# Side-chain choices in a minibinder against a mycobacterial STAS domain protein

A binder at this site must cover small and nonpolar side chains while accommodating the hydroxyls, backbone groups and charges among them. The target is a STAS domain-containing protein from Mycobacteriaceae, whose helices and loops together form the site. Every structure and change in binding described here was computed, and none was measured experimentally.

Target sequence: MFRPAPEALDRREHHHRAQFSASHRTSNAVVTVEGEVDATNSRAMATYVESQLFGVSHLVLDLRLVDFFGTAGFAALHNINVICSRSGVTWQLRCGRQVRRLLAICNPDGVLPLEKPQSVLDDLQAGDCALA

Starting 94-residue minibinder: SGERLSERDLRDLLRSILEAFATNPEIADDRRVWQALERLYEILMSMEPGEEPDADYIAEQLTLGLAPYMEGVTIFAGNWEISAENGRVVIRRR

The predicted pose of the binder on its target:
Amino acid sequence: MFRPAPEALDRREHHHRAQFSASHRTSNAVVTVEGEVDATNSRAMATYVESQLFGVSHLVLDLRLVDFFGTAGFAALHNINVICSRSGVTWQLRCGRQVRRLLAICNPDGVLPLEKPQSVLDDLQAGDCALA
Amino acid sequence: SGERLSERDLRDLLRSILEAFATNPEIADDRRVWQALERLYEILMSMEPGEEPDADYIAEQLTLGLAPYMEGVTIFAGNWEISAENGRVVIRRR
């Protein structure tokens, strides 16, 4: 069984491939994306998400491990929103730093459904209040 | 000509164009489209407070990538309309 080394791929091209995975529990799904999302794989990301929605009522798209996220990735998020709406699936987006940076400009009204913080964190406001 | 775009106008333009194009995945795969939108994003990120770029300048930045897909299409972004005329993007106040 052969696996290409990540550094070898990076050295030849300036694109990193993304890796997609999913876990399903009851009617909930979590899709995780790791790596770089650009025009070469943003459509594949949306297609992968769609393939995971059979029997699903709620999706979490976890992008916290994404270390590059361009405007093609943002376009793919809107495709995912359409797919979920058409499929009757509610969904939430779990952002990392790269995704949050772009969304701060392009999602000021909360059109994309960001995941709300758990009670232990009390959202972003708790982070400002030195709640330990 | 002579129209100026605020930071809010540029945010509305970027969001509205991305939303319009996200419903057509084949357009979203075109390198020229997302390069144009990346340019708009860079302009927005580099703006000084109170800076208002010329609407014709912004339209020119978008033309190469977006004009081929704007035939017969009008995008509404806040108080502005985006369309294409004679192979060029046009941004007009509603």
């Amino acid at each position: 069984m052969f696996r290409p080394a990540p550094e070898a791929l990076d050295r030849r091209e300036h694109h990193h491939r993304a890796q997609f995975s999913a876990s399903h529990r009851t009617s909930n799904a979590v899709v995780t994306v790791e790596g770089e999302v650009d025009a070469t794989n943003s459509r594949a990301m949306a297609t992968y998400v769609e393939s995971q929605l059979f029997g699903v009522s709620h999706l979490v798209l976890d992008l916290r491990l994404v270390d590059f996220f361009g405007t093609a990735g943002f376009a793919a998020l809107h495709n995912i929103n359409v797919i979920c709406s058409r499929s009757g699936v509610t969904w939430q987006l779990r952002c990392g730093r790269q995704v949050r940076r772009l969304l701060a400009i392009c999602n000021p009204d909360g059109v994309l459904p960001l995941e709300k913080p758990q009670s232990v964190l009390d959202d972003l406001q708790a982070g400002d209040c030195a709640l330990a | 000509s002579g129209e100026r775009l605020s930071e809010r106008d540029l945010r509305d333009l970027l969001r509205s164009i991305l939303e319009a194009f996200a419903t057509n995945p084949e357009i979203a795969d075109d390198r020229r489209v997302w390069q144009a939108l990346e340019r708009l994003y860079e302009i927005l990120m580099s703006m000084e407070p109170g800076e208002e770029p010329d609407a014709d300048y912004i339209a020119e930045q978008l033309t190469l990538g977006l004009a081929p897909y704007m035939e017969g299409v009008t995008i509404f972004a806040g108080n502005w309309e985006i369309s294409a005329e004679n192979g060029r993007v046009v941004i007009r106040r509603r």

In the starting model, the binder's first helix lay against target F74, H78, I105 and C106, and its second against A39, T71, A72, L102 and I105. The loop between them reached target R43. Each design added one mutation to the parent sequence, meaning the best sequence up to that point.

## Design 1: E38R

E38R, in the second helix, was computed to be highly unfavorable. The glutamate had hydrogen-bonded to the backbone and side chain of target T71, and with arginine the binder could not be placed reliably. A long, positive hydrogen-bond donor probably could not stand in for a carboxylate acceptor, so E38 stayed.

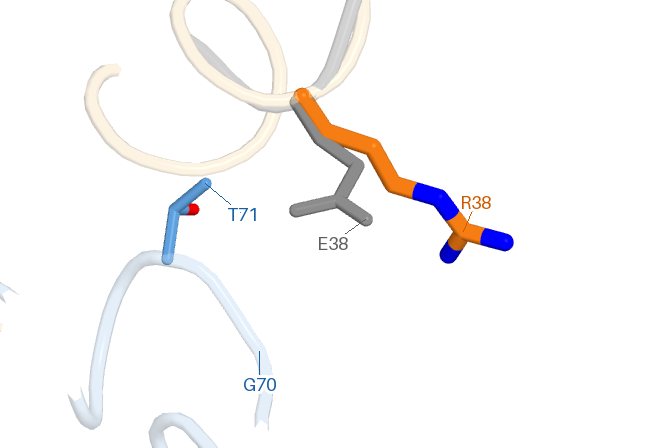
E38R laid onto the parent's pose near target G70 and T71, with the old side chain gray, the new one orange and target residues blue. Throughout, dashed lines are the polar contacts of just the one model drawn; the text counts only contacts that most of the models share.

## Design 2: R15F

With R15F in the first helix, the design was predicted to bind worse. The arginine had only grazed target C106 and P108, yet an aromatic replacement left the binding mode uncertain. Such slight contacts did not explain the loss. The mutation was dropped.

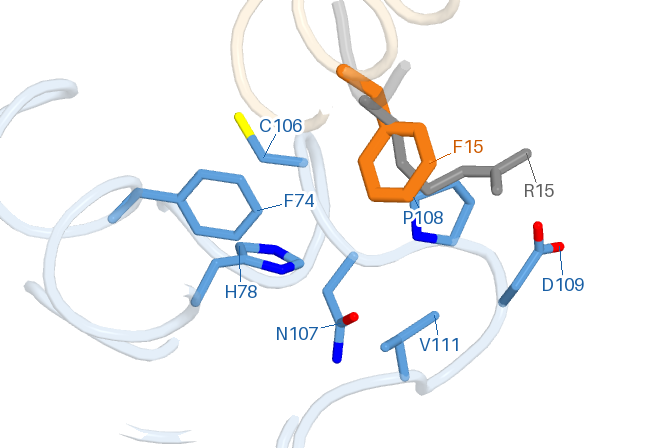
R15F near target F74, H78, C106 and P108.

## Design 3: R15L

The modelled interaction got weaker with R15L. Leucine offered a smaller nonpolar group than phenylalanine where arginine had skimmed target C106 and P108, but no dependable complex emerged. Arginine's charge or flexibility may have mattered at this margin, and it was retained.

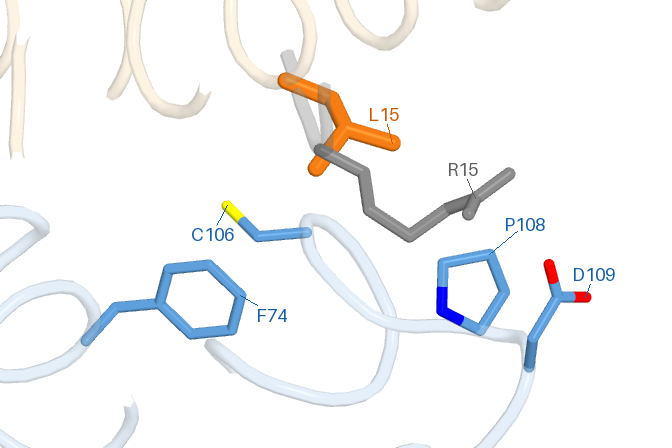
R15L beside target F74, C106, P108 and D109.

## Design 4: Y41S

Y41S, in the second helix, was predicted to be harmful. The tyrosine had rested against target T71, L102 and I105, whereas the serine variant had no well-defined placement. Serine kept a hydroxyl but presumably lacked the ring's reach across this patch. The parent sequence was unchanged.

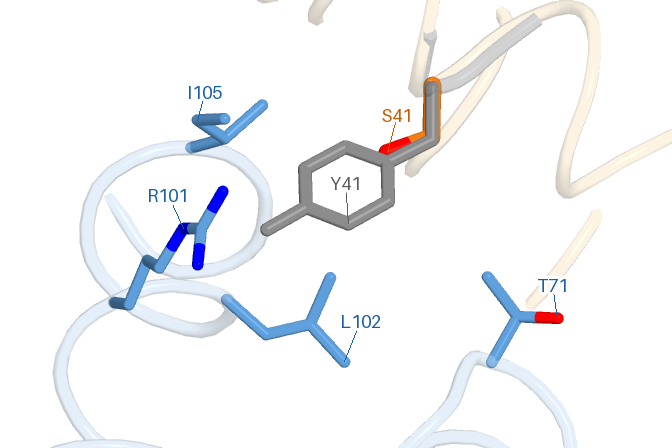
Y41S superimposed on the parent's pose, with target T71, R101, L102 and I105.

## Design 5: D29F

D29F, in the loop between the first two helices, was computed to be highly favorable. Aspartate had formed a salt bridge with target R43. Phenylalanine gave that up and nestled against target S42, R43, A76 and N79.

Exposed salt bridges often contribute little because water competes for the charges, while even polar residues offer surfaces that a ring can cover. Broader packing probably outweighed the lost charge pair. This design became the parent sequence.

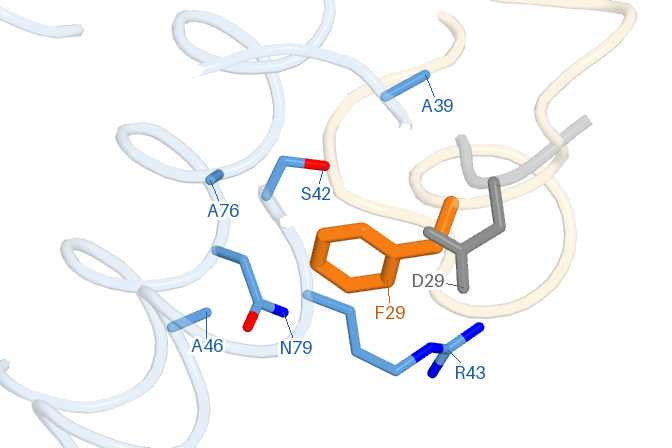
D29F among target S42, R43, A76 and N79.

## Design 6: F29E

F29E made the modelled interaction much weaker. Glutamate restored the loop's salt bridge to target R43 but lost the packing against S42, A76 and N79. Although binder W34 gained contact with target A39, charge pairing again seemed a poor substitute for the ring. F29 was kept.

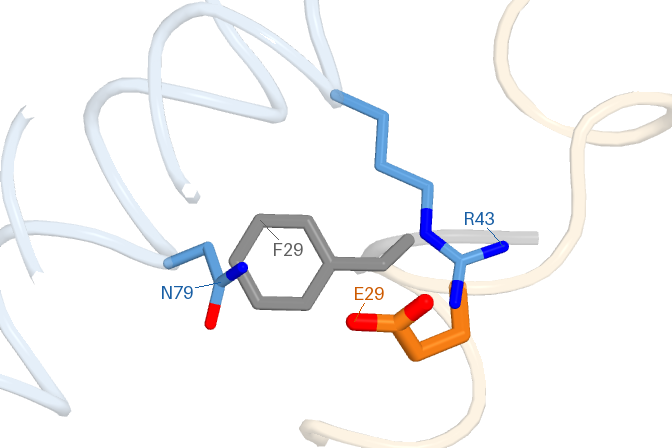
F29E near target R43 and N79, with the parent binder laid onto the new pose.

## Design 7: F29G

The F29G design was predicted to bind worse. With no side chain, this loop position made no consistent contact with the target. Leaving the surface around target R43 and A76 uncovered was the likely cost, perhaps along with a looser loop. Glycine was not adopted.

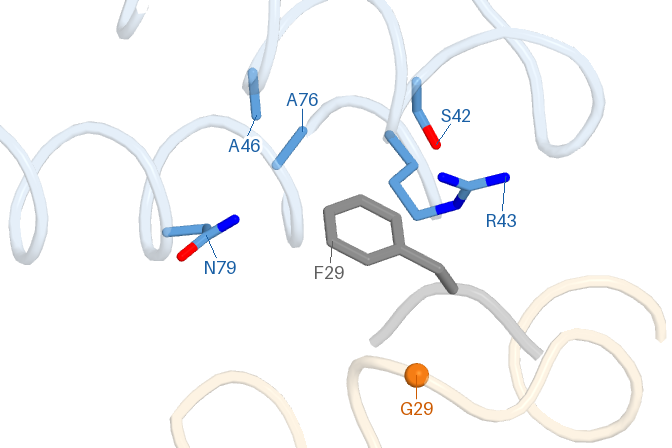
F29G facing target S42, R43, A76 and N79.

## Design 8: F29H

F29H was predicted to be very harmful. Histidine lay against target R43, with a backbone hydrogen bond, but missed S42, A76 and N79. Elsewhere, binder E38 gained contact with target G70, and binder A22 lost target H78. The smaller, more polar ring apparently could not replace phenylalanine, which remained.

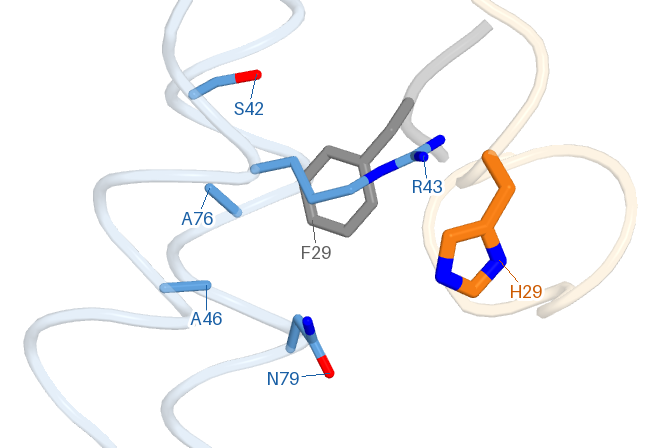
F29H alongside target S42, R43, A76 and N79.

## Design 9: Y41I

Y41I was computed to be strongly unfavorable. In this parent sequence, the tyrosine hydrogen-bonded to target R101 as well as touching T71, L102 and I105. The isoleucine variant could not be positioned with confidence and was set aside. Together with Y41S, this suggested that neither a hydroxyl nor hydrophobicity alone was enough.

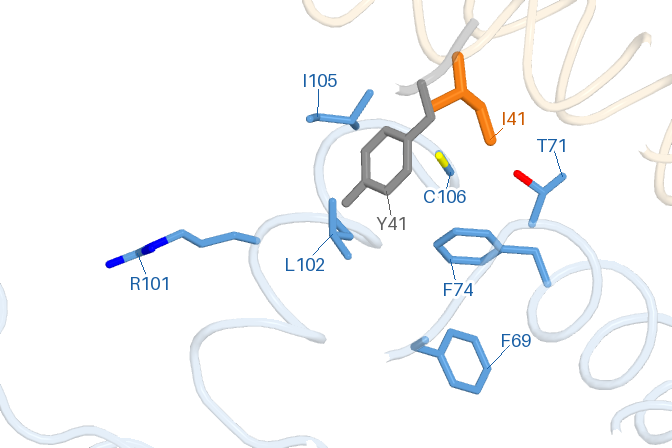
Y41I with target T71, R101, L102 and I105.

## Design 10: F29Q

With F29Q, the design was predicted to bind much worse. Glutamine retained contact with target R43 but none of the ring's other partners. Its flexible, polar side chain probably covered this surface less well than a flat hydrocarbon, and F29 stayed.

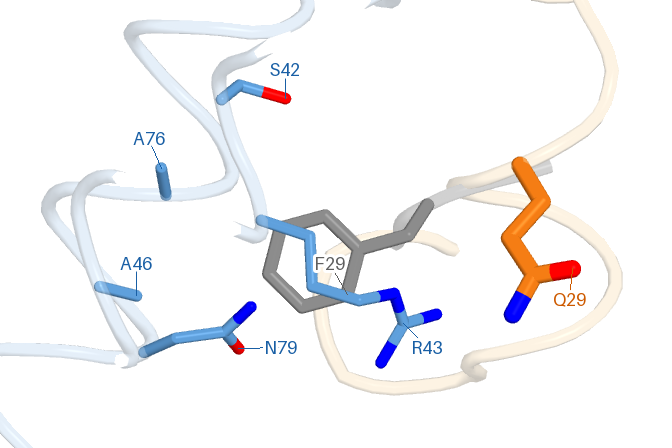
F29Q near target S42, R43, A76 and N79.

## Design 11: L18E

The modelled interaction got far weaker with L18E, in the first helix. Leucine had sat against target F74 and C106, and the glutamate variant yielded no trustworthy arrangement. Stripping water from a carboxylate to press it against these nonpolar side chains was probably costly. The mutation was discarded.

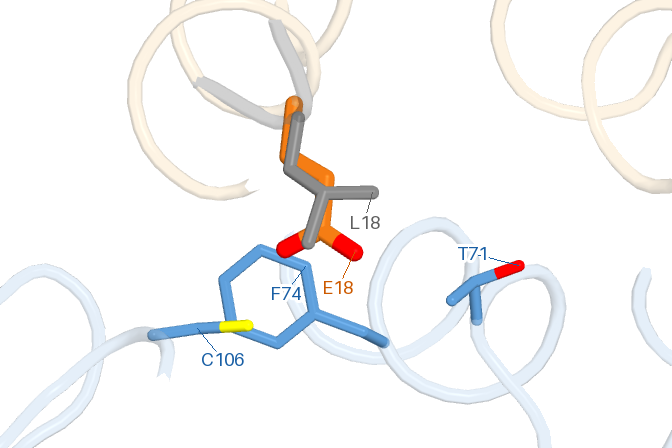
L18E overlaid on the parent's pose, beside target T71, F74 and C106.

## Design 12: R15Y

R15Y was predicted to be severely harmful. Arginine now leaned on target C106, and tyrosine kept that contact while also reaching N107. The contacts therefore did not account for the result, a reminder that touching more of the target need not improve a design. R15 was kept.

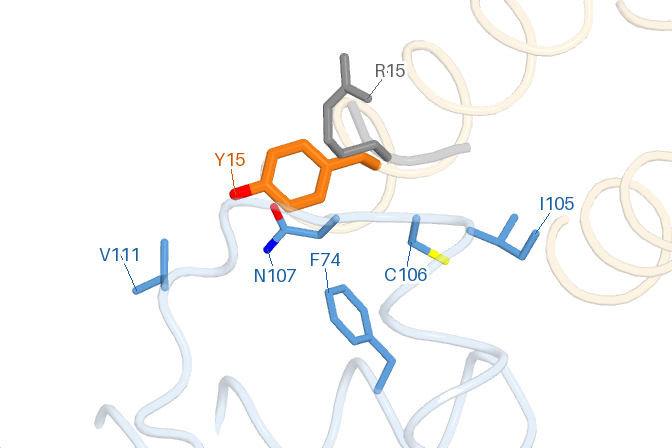
R15Y next to target F74, I105, C106 and N107.

## Design 13: R15L

R15L, this time in the parent sequence carrying F29, was computed to be highly unfavorable. Where arginine had met target C106, leucine left the binder's position unresolved. The improved loop evidently did not make this mutation tolerable, and it was dropped again.

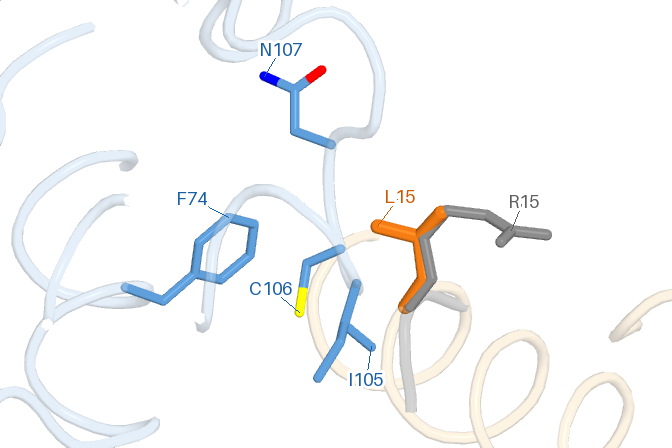
R15L laid onto the parent's pose, with target F74, I105, C106 and N107.

## Design 14: L14F

L14F, in the first helix, gave a design predicted to bind far worse. Leucine had touched target C106, while phenylalanine also reached T71, L102 and I105. The added contacts offered no clear explanation, though the ring may have crowded a patch already served by binder Y41. Leucine remained.

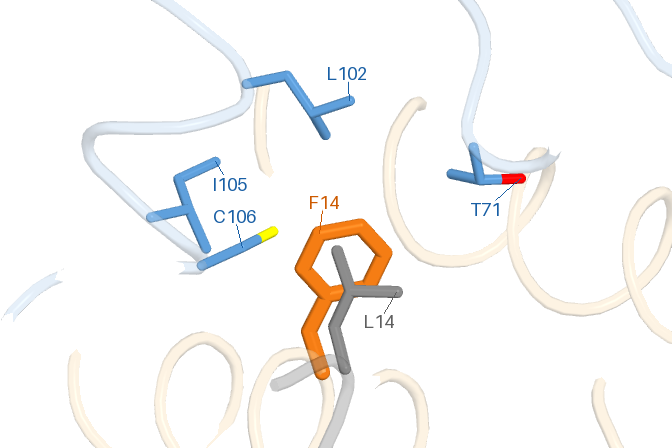
L14F against target T71, L102, I105 and C106.

## Design 15: F29S

With F29S, the modelled interaction became much weaker. Serine only brushed target R43, leaving the rest of the ring's footprint uncovered, so F29 was retained. Lost packing plausibly hurt every replacement here, although the contacts did not show why glycine cost less than the polar residues.

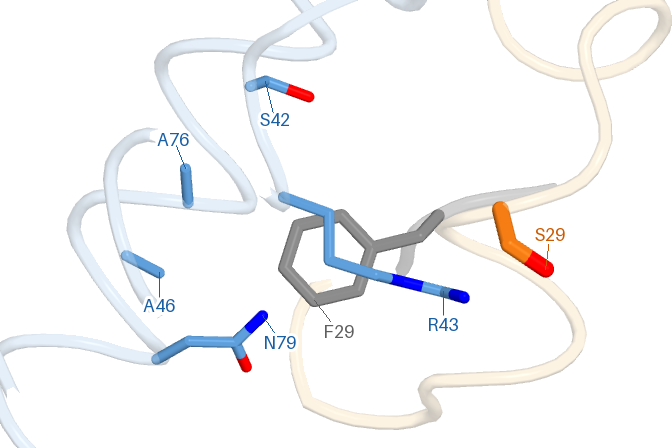
F29S opposite target S42, R43, A76 and N79.

## Design 16: E38D

E38D, in the second helix, was predicted to be helpful. Aspartate preserved the hydrogen bonds to the backbone and side chain of target T71 and added packing against G70. Binder Y41 also gained a hydrogen bond to the backbone of target L102.

Being one methylene shorter, aspartate may have allowed a closer fit with less flexibility to lose on binding. The new parent sequence carried D29F/E38D.

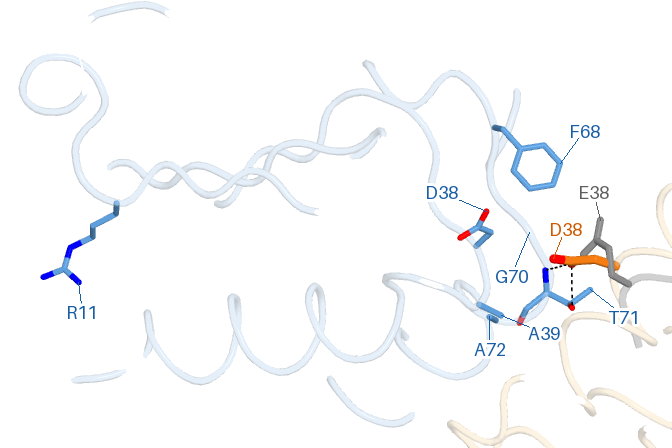
E38D near target A39, F68, G70, T71 and A72.

## Design 17: D38S

D38S in the binder was computed to be very unfavorable. Serine still hydrogen-bonded to target T71 but lost the bond to its backbone and the contact with G70. Binder L18 lost target T71 and binder A22 lost target F74 and A75, although binder L14 gained target C106. The carboxylate seemed to help seat the wider interface, and it was kept.

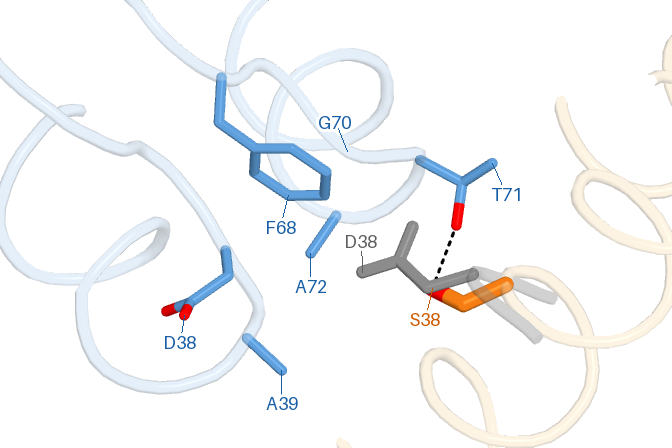
Binder mutation D38S beside target F68, G70, T71 and A72.

## Design 18: L37Q

The design with L37Q, in the second helix, was predicted to bind much worse. Either side chain touched target T71, so the contact changes lay elsewhere. Binder A22 lost target A75 and binder R31 lost target A39 and T40, while binder W34 picked up A39. A polar amide may have disturbed how the helices sat together. L37 stayed.

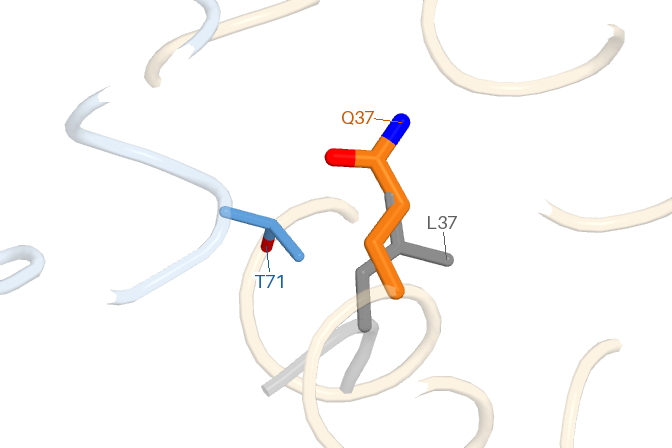
L37Q next to target T71.

## Design 19: L18M

The modelled interaction got stronger with L18M, in the first helix. Methionine kept leucine's contacts with target T71, F74 and C106 and extended to L102. Its longer, unbranched side chain probably fitted further into this largely nonpolar patch without the burden of glutamate's charge. The mutation was carried forward.

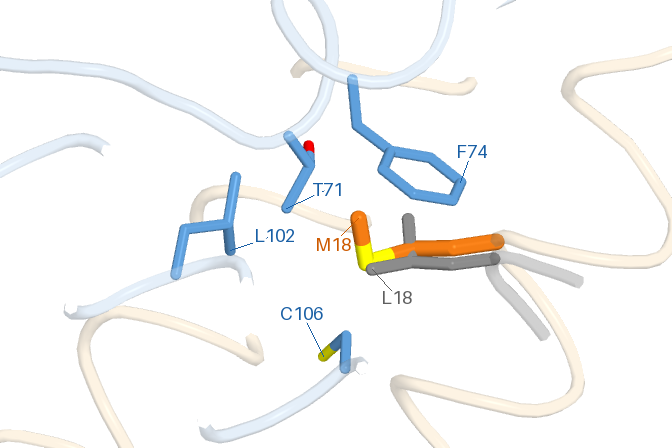
L18M among target T71, F74, L102 and C106.

## The resulting binder

The best design overall was L18M/D29F/E38D. It had a confidently modelled interface and was predicted to bind far better than the starting sequence.

Final sequence: SGERLSERDLRDLLRSIMEAFATNPEIAFDRRVWQALDRLYEILMSMEPGEEPDADYIAEQLTLGLAPYMEGVTIFAGNWEISAENGRVVIRRR

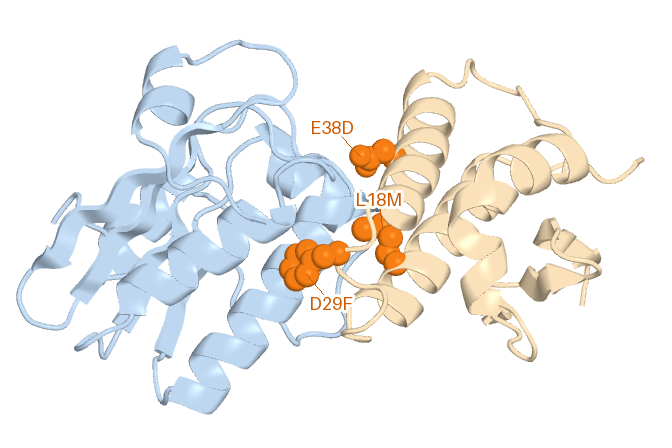
The final complex, with the target pale blue, the binder pale orange and the side chains from L18M/D29F/E38D as orange spheres.

## What this target wants from a binder

The predictions favored phenylalanine at binder position 29, covering target S42, R43, A76 and N79. It gave the only large gain, and acidic residues fared much worse despite pairing with R43. At position 38 they favored a carboxylate hydrogen-bonded to target T71, preferably the shorter aspartate. At position 18 they favored a flexible nonpolar side chain, with methionine reaching across target T71, F74, L102 and C106.

Around these, the models preferred tyrosine at binder position 41 against target T71, L102 and I105, leucine at 14 and 37, and arginine at 15. Binder A22 and W34 also lay against the target helix bearing A75, but were not varied.

The mutations to avoid, by these predictions, were polar residues or glycine at 29, arginine or serine at 38, an acid at 18, an amide at 37, loss of the ring at 41, a bulky ring at 14, and leucine or aromatic residues at 15.